# A helical minibinder against a cAMP-binding domain

A tryptophan on one helix of the target lay in the middle of the binding site, surrounded by leucines and, farther out, by charged side chains. The target was an alphaproteobacterial cAMP-binding domain of the kind found in CRP and in the regulatory subunits of cAMP-dependent protein kinases.

Target sequence: MNPLIRKLERFTRLSDADKRLLQQAASARIVNYDSHQDIIAEGEEPNDVNLILGGWVCRYKQLADGGRQIMSFLLPGDLCDLNIFLLRRMDHALGTLTPVAVAKISRDLLEEMLNADPRLTQALWWEVLVTAAIHREWLVNIGRRTALERVAHLLCEVYVRQQAVGRVREGRCELPITQVELADALGLSAVHVNRTLRELRLSGLIDWRDKQLGIPDLDALTAVARFDPDYLHLDYEGERFDAGT

Starting binder sequence: SKREEKRKMIDAALEELVIFIMLATGDNKDLKKLYKKLIKELIDFIDKNFDKVSLSAILLFMFKMMMSLQDYQKDPNITLDDIEKKFEKDLKAM

Computed backbone of the complex, before any changes:
């Protein structure tokens, strides 16, 4: 099943017509990228909404001192800026962290999706609002949490986001990034991340090998992270927003 | 309640709309002044018609506002008056 459909159905039940339209959008124009390429660079004019079909993407800025800040991860099922059309020039880059398959969604196709069905209109707005909530939670993480909490929290988040779209199996999910990339996301040194990951591993809380993250006891890791998934808005009932009201 | 949830989603969507528009208008003072006026008109309309207009109609209208902004920025023949006329037409249709 299309990971965008799985994700949007966490908010509301979609009709068969909606699912067909989303499936057509996801297959109309697919572009494949190698790892560590820019899908779009800072300063470029955006043209398409990018739906991640497979692989991991990040939003990032290159800093003057040679460092990098990763500001979010984009996973399968994520839309890269539903309203990207409003920017004349990108104020950040979208870079791949793995080989990535992207569905390029034109403005005309997006308009068709938004006009097709009130439930789909609401679901697409829900996705915009969840993205904003994730960015706010990353600010809290970087600004207020300890290194141990930051690492644990981000691992919980990416695990739960993948679980929501059916990409967790037997307590394991993809984590196909380097410790340096994790450090760039958390505002920590790679040495500090390495030490923190060792602490989590020796405590039995995680297993990270072969680009896979294992979490034997999610409740235990959640407690270490002080992780509350409410900001992900994954527990909506399918009837919360009536199309007619 | 359903009414409270509708209000929460509208408020969150309005907050994001304002952020997107202020970023997109950049240094263009006349365009920014127009959109501040139009956002205020939208807020007033929603308040007066809250129980008469569906959530989905309001959300679709917000996307139309963003699309009109892009059209202006990409097409030199579109004027500020064209944006305002389209806004009023779309508002009446809602």
């Amino acid at each position: 099943m299309n990971p965008l459909i799985r994700k949007l159905e966490r908010f509301t039940r979609l009709s068969d017509a909606d699912k067909r339209l989303l499936q057509q959008a996801a297959s109309a124009r697919i572009v494949n990228y190698d790892s560590h390429q820019d899908i779009i660079a800072e300063g470029e004019e955006p043209n398409d909404v990018n739906l991640i079909l497979g692989g991991w993407v990040c939003r990032y800025k290159q800093l003057a001192d040679g460092g990098r800040q990763i500001m979010s991860f984009l996973l399968p099922g994520d839309l890269c800026d539903l309203n990207i059309f409003l920017l004349r020039r990108m104020d950040h880059a979208l870079g791949t962290l793995t080989p990535v398959a992207v569905a390029k969604i034109s403005r005309d196709l997006l308009e068709e999706m938004l006009n097709a069905d009130p439930r789909l209109t609401q679901a697409l707005w829900w996705e915009v609002l969840v993205t904003a909530a994730i960015h706010r939670e990353w600010l809290v993480n970087i600004g207020r949490r300890t290194a141990l909490e930051r690492v644990a929290h981000l691992l919980c988040e990416v695990y739960v986001r993948q679980q929501a779209v059916g990409r967790v199996r037997e307590g394991r999910c993809e984590l196909p990034i380097t410790q340096v990339e994790l450090a760039d996301a958390l505002g920590l040194s790679a040495v500090h991340v390495n030490r923190t990951l060792r602490e989590l591993r020796l405590s039995g809380l995680i297993d990270w090998r072969d680009k896979q993250l294992g979490i034997p006891d999610l409740d235990a890791l959640t407690a270490v992270a002080r992780f509350d998934p409410d900001y992900l808005h994954l527990d909506y009932e399918g009837e919360r927003f009536d199309a007619g009201t | 309640s359903k009414r409270e949830e509708k209000r929460k989603m509208i408020d969150a969507a309005l907050e994001e709309l304002v952020i997107f528009i202020m970023l997109a208008t950049g240094d263009n003072k006349d365009l920014k002044k127009l959109y501040k006026k139009l956002i205020k008109e939208l807020i007033d309309f929603i308040d007066k018609n809250f129980d008469k207009v569906s959530l989905s109609a309001i959300l679709l209208f917000m996307f139309k506002m963003m699309m009109s902004l892009q059209d202006y920025q990409k097409d030199p023949n579109i004027t500020l008056d064209d944006i305002e006329k389209k806004f009023e037409k779309d508002l009446k249709a809602m």

The 94-residue binder faced that tryptophan, Trp125, with its first and third helices. Each step introduced one mutation into the reference, meaning the best design so far, and only a mutation that improved on it was carried forward. All structures and binding effects described here were computed, and would need experiments to confirm them.

## Trp125 and its surroundings

The first step, A13K, put a lysine in place of a helix 1 alanine that rested against target Trp125. Its predicted consequence for complex formation was a large loss. No reliable bound arrangement emerged, so the new contacts were unknown. A long, charged side chain probably could not be accommodated where a methyl group had met the indole ring.

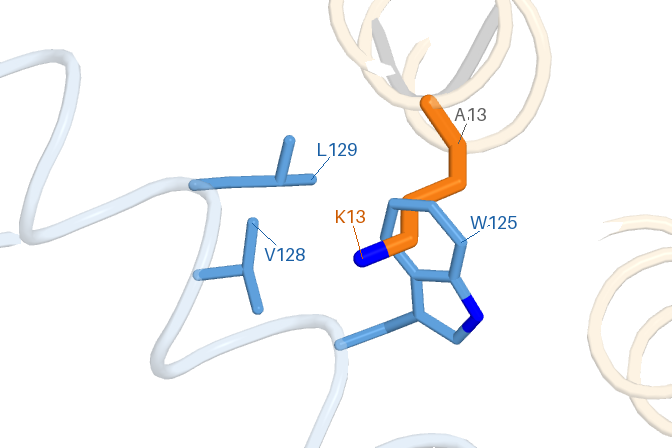
A13K overlaid on the reference pose, with the old side chain in gray, the new one in orange, and target Trp125, Val128 and Leu129 in blue. Each close-up shows one of several predicted models, with close polar atoms joined by dashes; the text counts only contacts that most of the models share.

Binder Met62 reached the same tryptophan from helix 3, and M62R exchanged it for arginine. With this mutation made, binding was expected to be far poorer. The binder again could not be placed with confidence. Arginine shares methionine's flexibility, but its broad, charged tip presumably failed to reproduce the fit of the slender thioether.

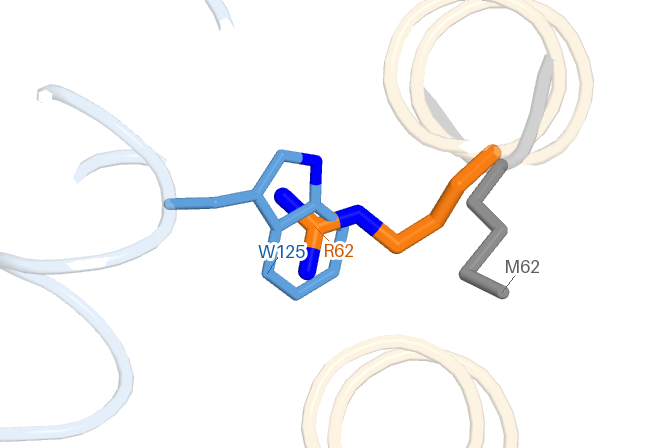
M62R overlaid on the reference pose, beside target Trp125.

E16F replaced a binder glutamate that lay against target Leu129 and Ala132 and formed a salt bridge with Arg136. Due to this mutation, the modelled interaction was undermined. The phenylalanine settled against target Asn83, Trp125, Val128 and Leu129, but the added packing apparently did not repay the loss of the ion pair.

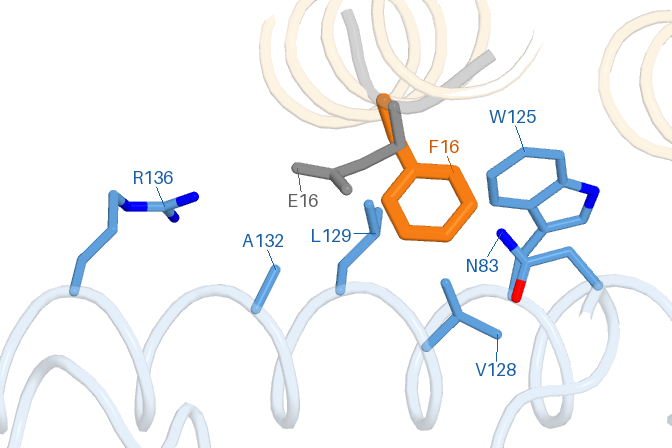
E16F among target Asn83, Trp125, Val128, Leu129, Ala132 and Arg136.

M62I returned to the binder methionine beside target Trp125, this time with a hydrophobic substitute. The computed effect on complex formation was a large loss, and no dependable pose was obtained. Together with the arginine result, this suggested that shape mattered as well as polarity: isoleucine branches near the backbone and lacks methionine's reach.

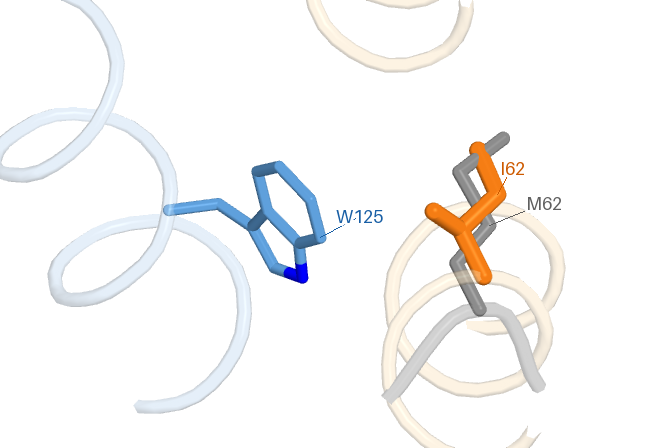
M62I next to target Trp125.

## Along the first helix

F20I removed a binder aromatic ring that touched target Asn83, Leu86 and Val128. With isoleucine in its place, binding was predicted to be comparable. The smaller residue kept only the contact with Asn83, which implied that the ring's wider reach had contributed little.

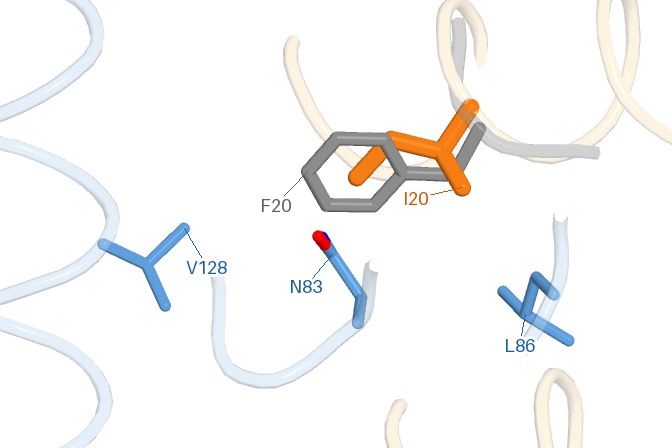
F20I with target Asn83, Leu86 and Val128.

Near the binder's amino terminus, K6L changed a lysine that only grazed target Phe241. The mutation weakened the predicted interaction. Leucine made equally scant contact, while binder Phe20 left target Leu86, and binder Met9 and Phe63 picked up target Phe11 and Leu110, respectively. These scattered shifts did not clearly explain the result.

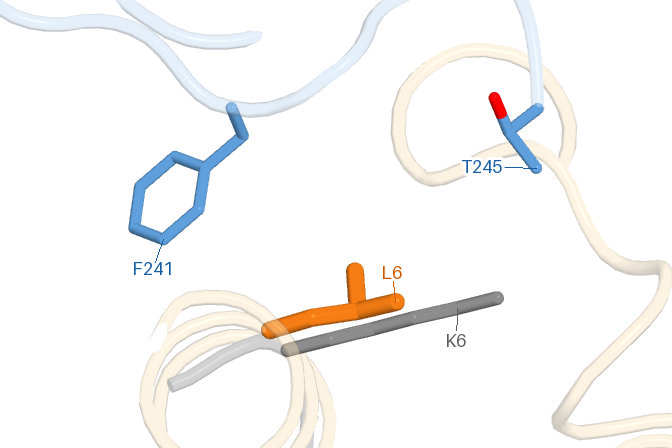
K6L near target Phe241 and Thr245.

M9V shortened a binder methionine that stretched across target Gln122, Trp125, Leu129 and Phe241. For predicted complex formation, it made no appreciable difference. Valine reached only Phe241, but binder Ser56 gained a hydrogen bond to the backbone of target Ala243, and binder Phe63 shifted toward target Leu110. Such adjustments may have offset the lost packing in this background. The reference kept its methionine.

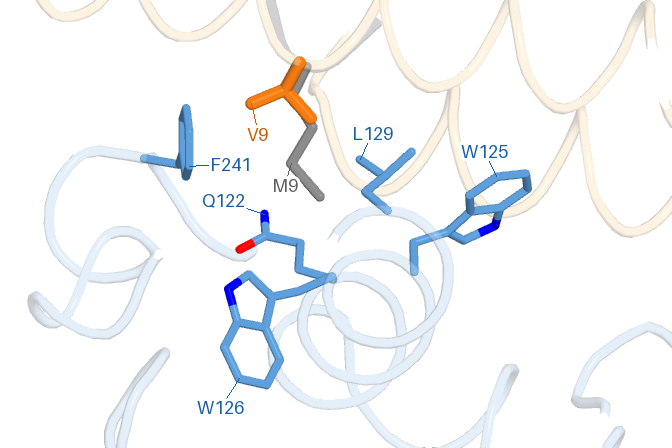
M9V with target Gln122, Trp125, Trp126, Leu129 and Phe241.

## From Leu86 to the helix bearing Arg107

M66Y placed a tyrosine where a binder methionine touched target Asn83, Leu86 and Trp125. With this exchange, binding was expected to stay much the same. Tyrosine preserved those contacts and added a hydrogen bond to Asn83. However, binder Phe63 moved from target Leu82 and Trp125 toward Phe85 and Leu110, so the larger ring seemed mainly to redistribute the packing.

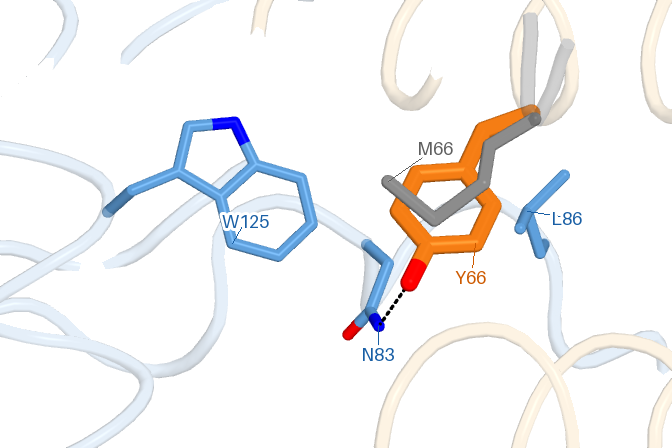
M66Y beside target Asn83, Leu86 and Trp125.

The neighbouring binder residue, Met67, lay against target Arg107 and Glu111 before M67F made it aromatic. Due to this mutation, the modelled interaction was reinforced, and the variant became the reference. Phenylalanine kept both partners, extended to target Leu110 and Leu114, and formed a backbone hydrogen bond with Arg107. The rigid ring probably covered this nonpolar patch more fully, outweighing the hydrogen bonds that binder Ser56 lost to target Pro118 and Gln122.

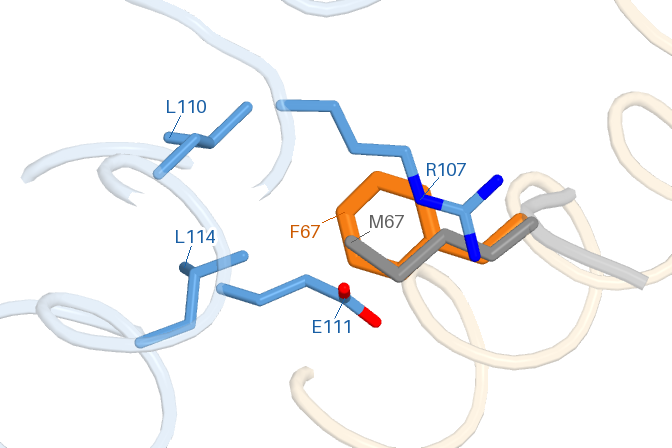
M67F against target Arg107, Leu110, Glu111 and Leu114.

## The rim at Phe241

E5A trimmed a binder glutamate that leaned on target Phe241. Its predicted consequence for complex formation was a gain, and it joined M67F in the reference. Alanine still touched Phe241, binder Lys2 formed a salt bridge with target Asp242, and binder Ser56 recovered its hydrogen bonds. Removing bulk and negative charge near an acidic stretch of the target plausibly let this end of the helix sit more comfortably.

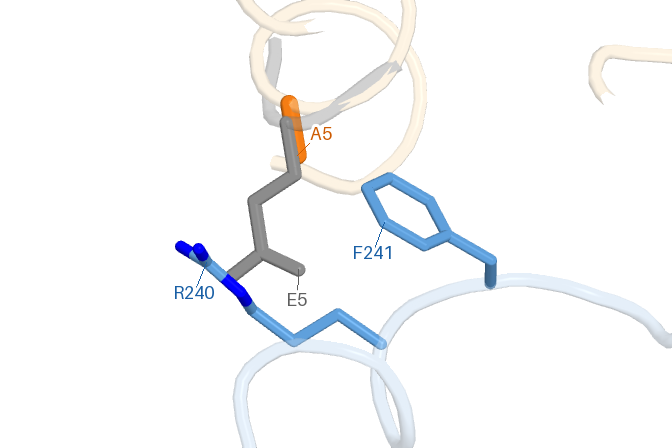
E5A beside target Arg240 and Phe241.

## The surface around Leu114

L60I swapped a binder leucine resting on target Leu114 for its isomer. Once the swap was made, binding was predicted to be poorer. Isoleucine touched target Thr121 instead, and binder Phe67 lost contact with target Leu110. Moving the branch point toward the backbone probably disturbed how helix 3 lay on this surface.

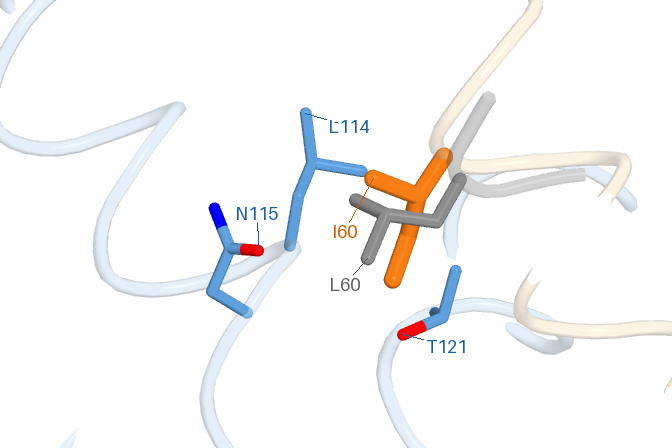
L60I with target Leu114, Asn115 and Thr121.

F67Q put a polar amide in place of the binder ring that by then contacted target Phe85, Arg107, Leu110, Glu111 and Leu114. The computed interaction was severely undermined as a result. Glutamine stayed against Arg107 and hydrogen-bonded to Glu111 but gave up the hydrophobic partners, and binder Phe63 slipped off target Leu82 and Trp125. As the comparison with methionine had suggested, broad nonpolar coverage seemed to be what this position supplied.

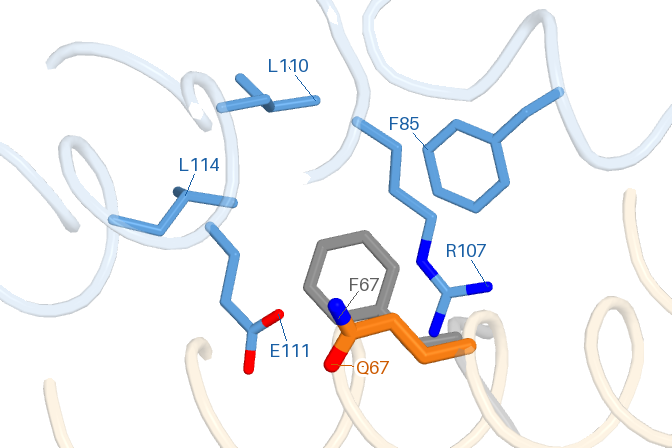
F67Q among target Phe85, Arg107, Leu110, Glu111 and Leu114.

F63W enlarged the binder ring lying among target Leu82, Leu114 and Trp125. The predicted effect on complex formation was negligible. Tryptophan retained those neighbours and also reached target Phe85 and Val128. There appeared to be room for an indole, although a longer roster of contacts did not amount to a better design.

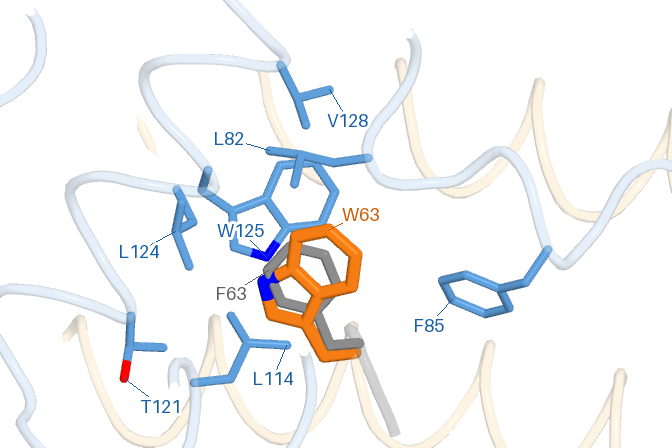
F63W with target residues including Leu82, Phe85, Leu114, Trp125 and Val128.

## The flanking loops

A5L restored bulk at the binder alanine facing target Phe241, this time without charge. With leucine there, binding was expected to be poorer. It touched both Arg240 and Phe241 of the target, but farther along the binder, Ala24 parted from target Leu86. Since alanine had outperformed both glutamate and leucine, small size was the likeliest advantage at this position.

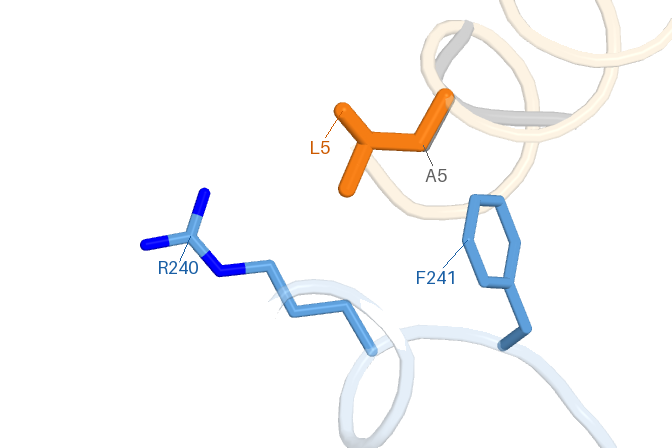
A5L next to target Arg240 and Phe241.

L23Q introduced an amide at a binder leucine that contacted target Leu87. Owing to this mutation, the predicted interaction was strengthened, and the reference took it on alongside E5A and M67F. Glutamine remained against Leu87 and added a hydrogen bond to target Asp91. It probably suited this mixed surface because its methylenes could pack while its tip engaged the carboxylate.

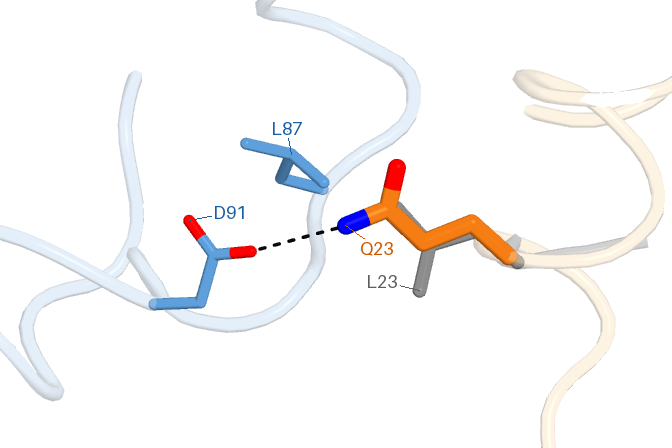
L23Q with target Leu87 and Asp91.

L69F made an aromatic residue of the binder leucine lying on target Leu86. For computed complex formation, the outcome was essentially no change. The ring still met Leu86, and binder Phe63 gained contacts with target Thr121 and Leu124, but binder Gln23 lost its hold on target Leu87 and Asp91. The gains and losses may have cancelled.

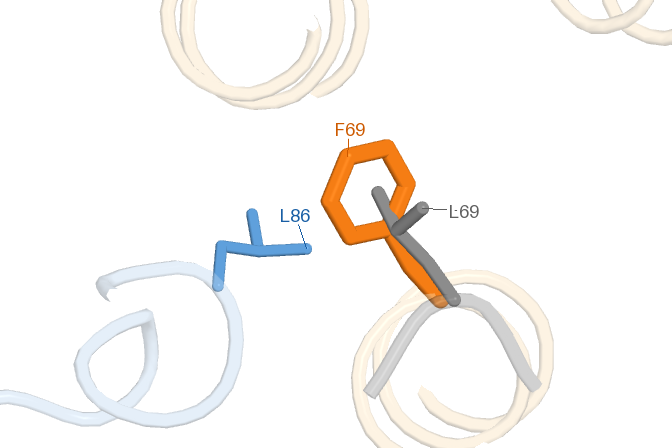
L69F against target Leu86.

## Beside Leu129

A12D added a carboxylate to a binder alanine touching target Leu129. With aspartate present, binding was predicted to be comparable. The Leu129 contact persisted and no others changed. Unlike the adjacent binder Ala13, this position was probably open enough to solvent to accept a charge.

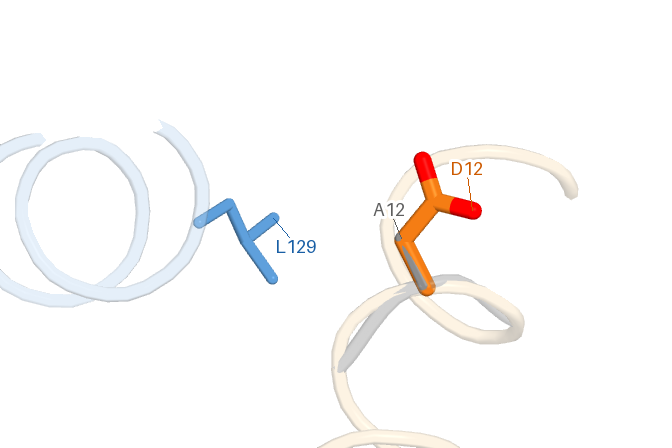
A12D beside target Leu129.

M9V was then applied to the updated reference, in which binder Met9 touched target Phe11, Trp125, Trp126, Leu129 and Phe241. This time the mutation undermined the modelled interaction. Valine again reached only Phe241, binder Leu55 lost contact with target Gln122, and no new contacts appeared. The methionine's reach seemingly mattered more here, a reminder that tolerance in one background need not carry over to another.

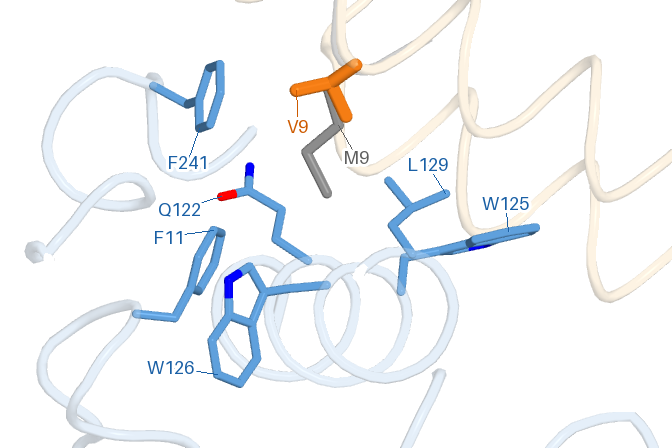
M9V with target Phe11, Gln122, Trp125, Trp126, Leu129 and Phe241.

## The interface as a whole

The best design of the series carried E5A, L23Q and M67F. It ranked far above the starting binder in predicted binding, and its interface was modelled with confidence.

Final binder sequence: SKREAKRKMIDAALEELVIFIMQATGDNKDLKKLYKKLIKELIDFIDKNFDKVSLSAILLFMFKMMFSLQDYQKDPNITLDDIEKKFEKDLKAM

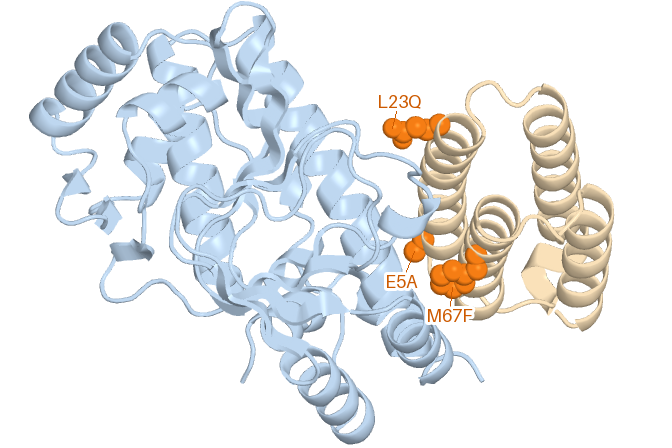
The final complex, with the target in pale blue, the binder in pale orange, and the side chains changed by E5A, L23Q and M67F as orange spheres.

The predictions favored a closely fitted nonpolar core around target Trp125, with a small residue at binder position 13 and long, unbranched methionines at 62 and, depending on background, 9. On the target's Leu110 and Leu114 patch, they favored phenylalanine at binder position 67 and leucine at 60, while either phenylalanine or tryptophan served at 63.

Toward the edges, they favored binder Glu16 paired with target Arg136, binder Gln23 within reach of target Asp91, a compact binder Ala5 against target Phe241, and lysine over leucine at binder position 6. Binder positions 12, 20, 66 and 69 accepted the substitutions tried, without benefit. The changes to avoid in the binder, according to the predictions, were long charged residues at 13 and 62, β-branched residues at 9, 60 and 62, a polar side chain at 67, bulk at 5, and trading the salt bridge at 16 for hydrophobic contact.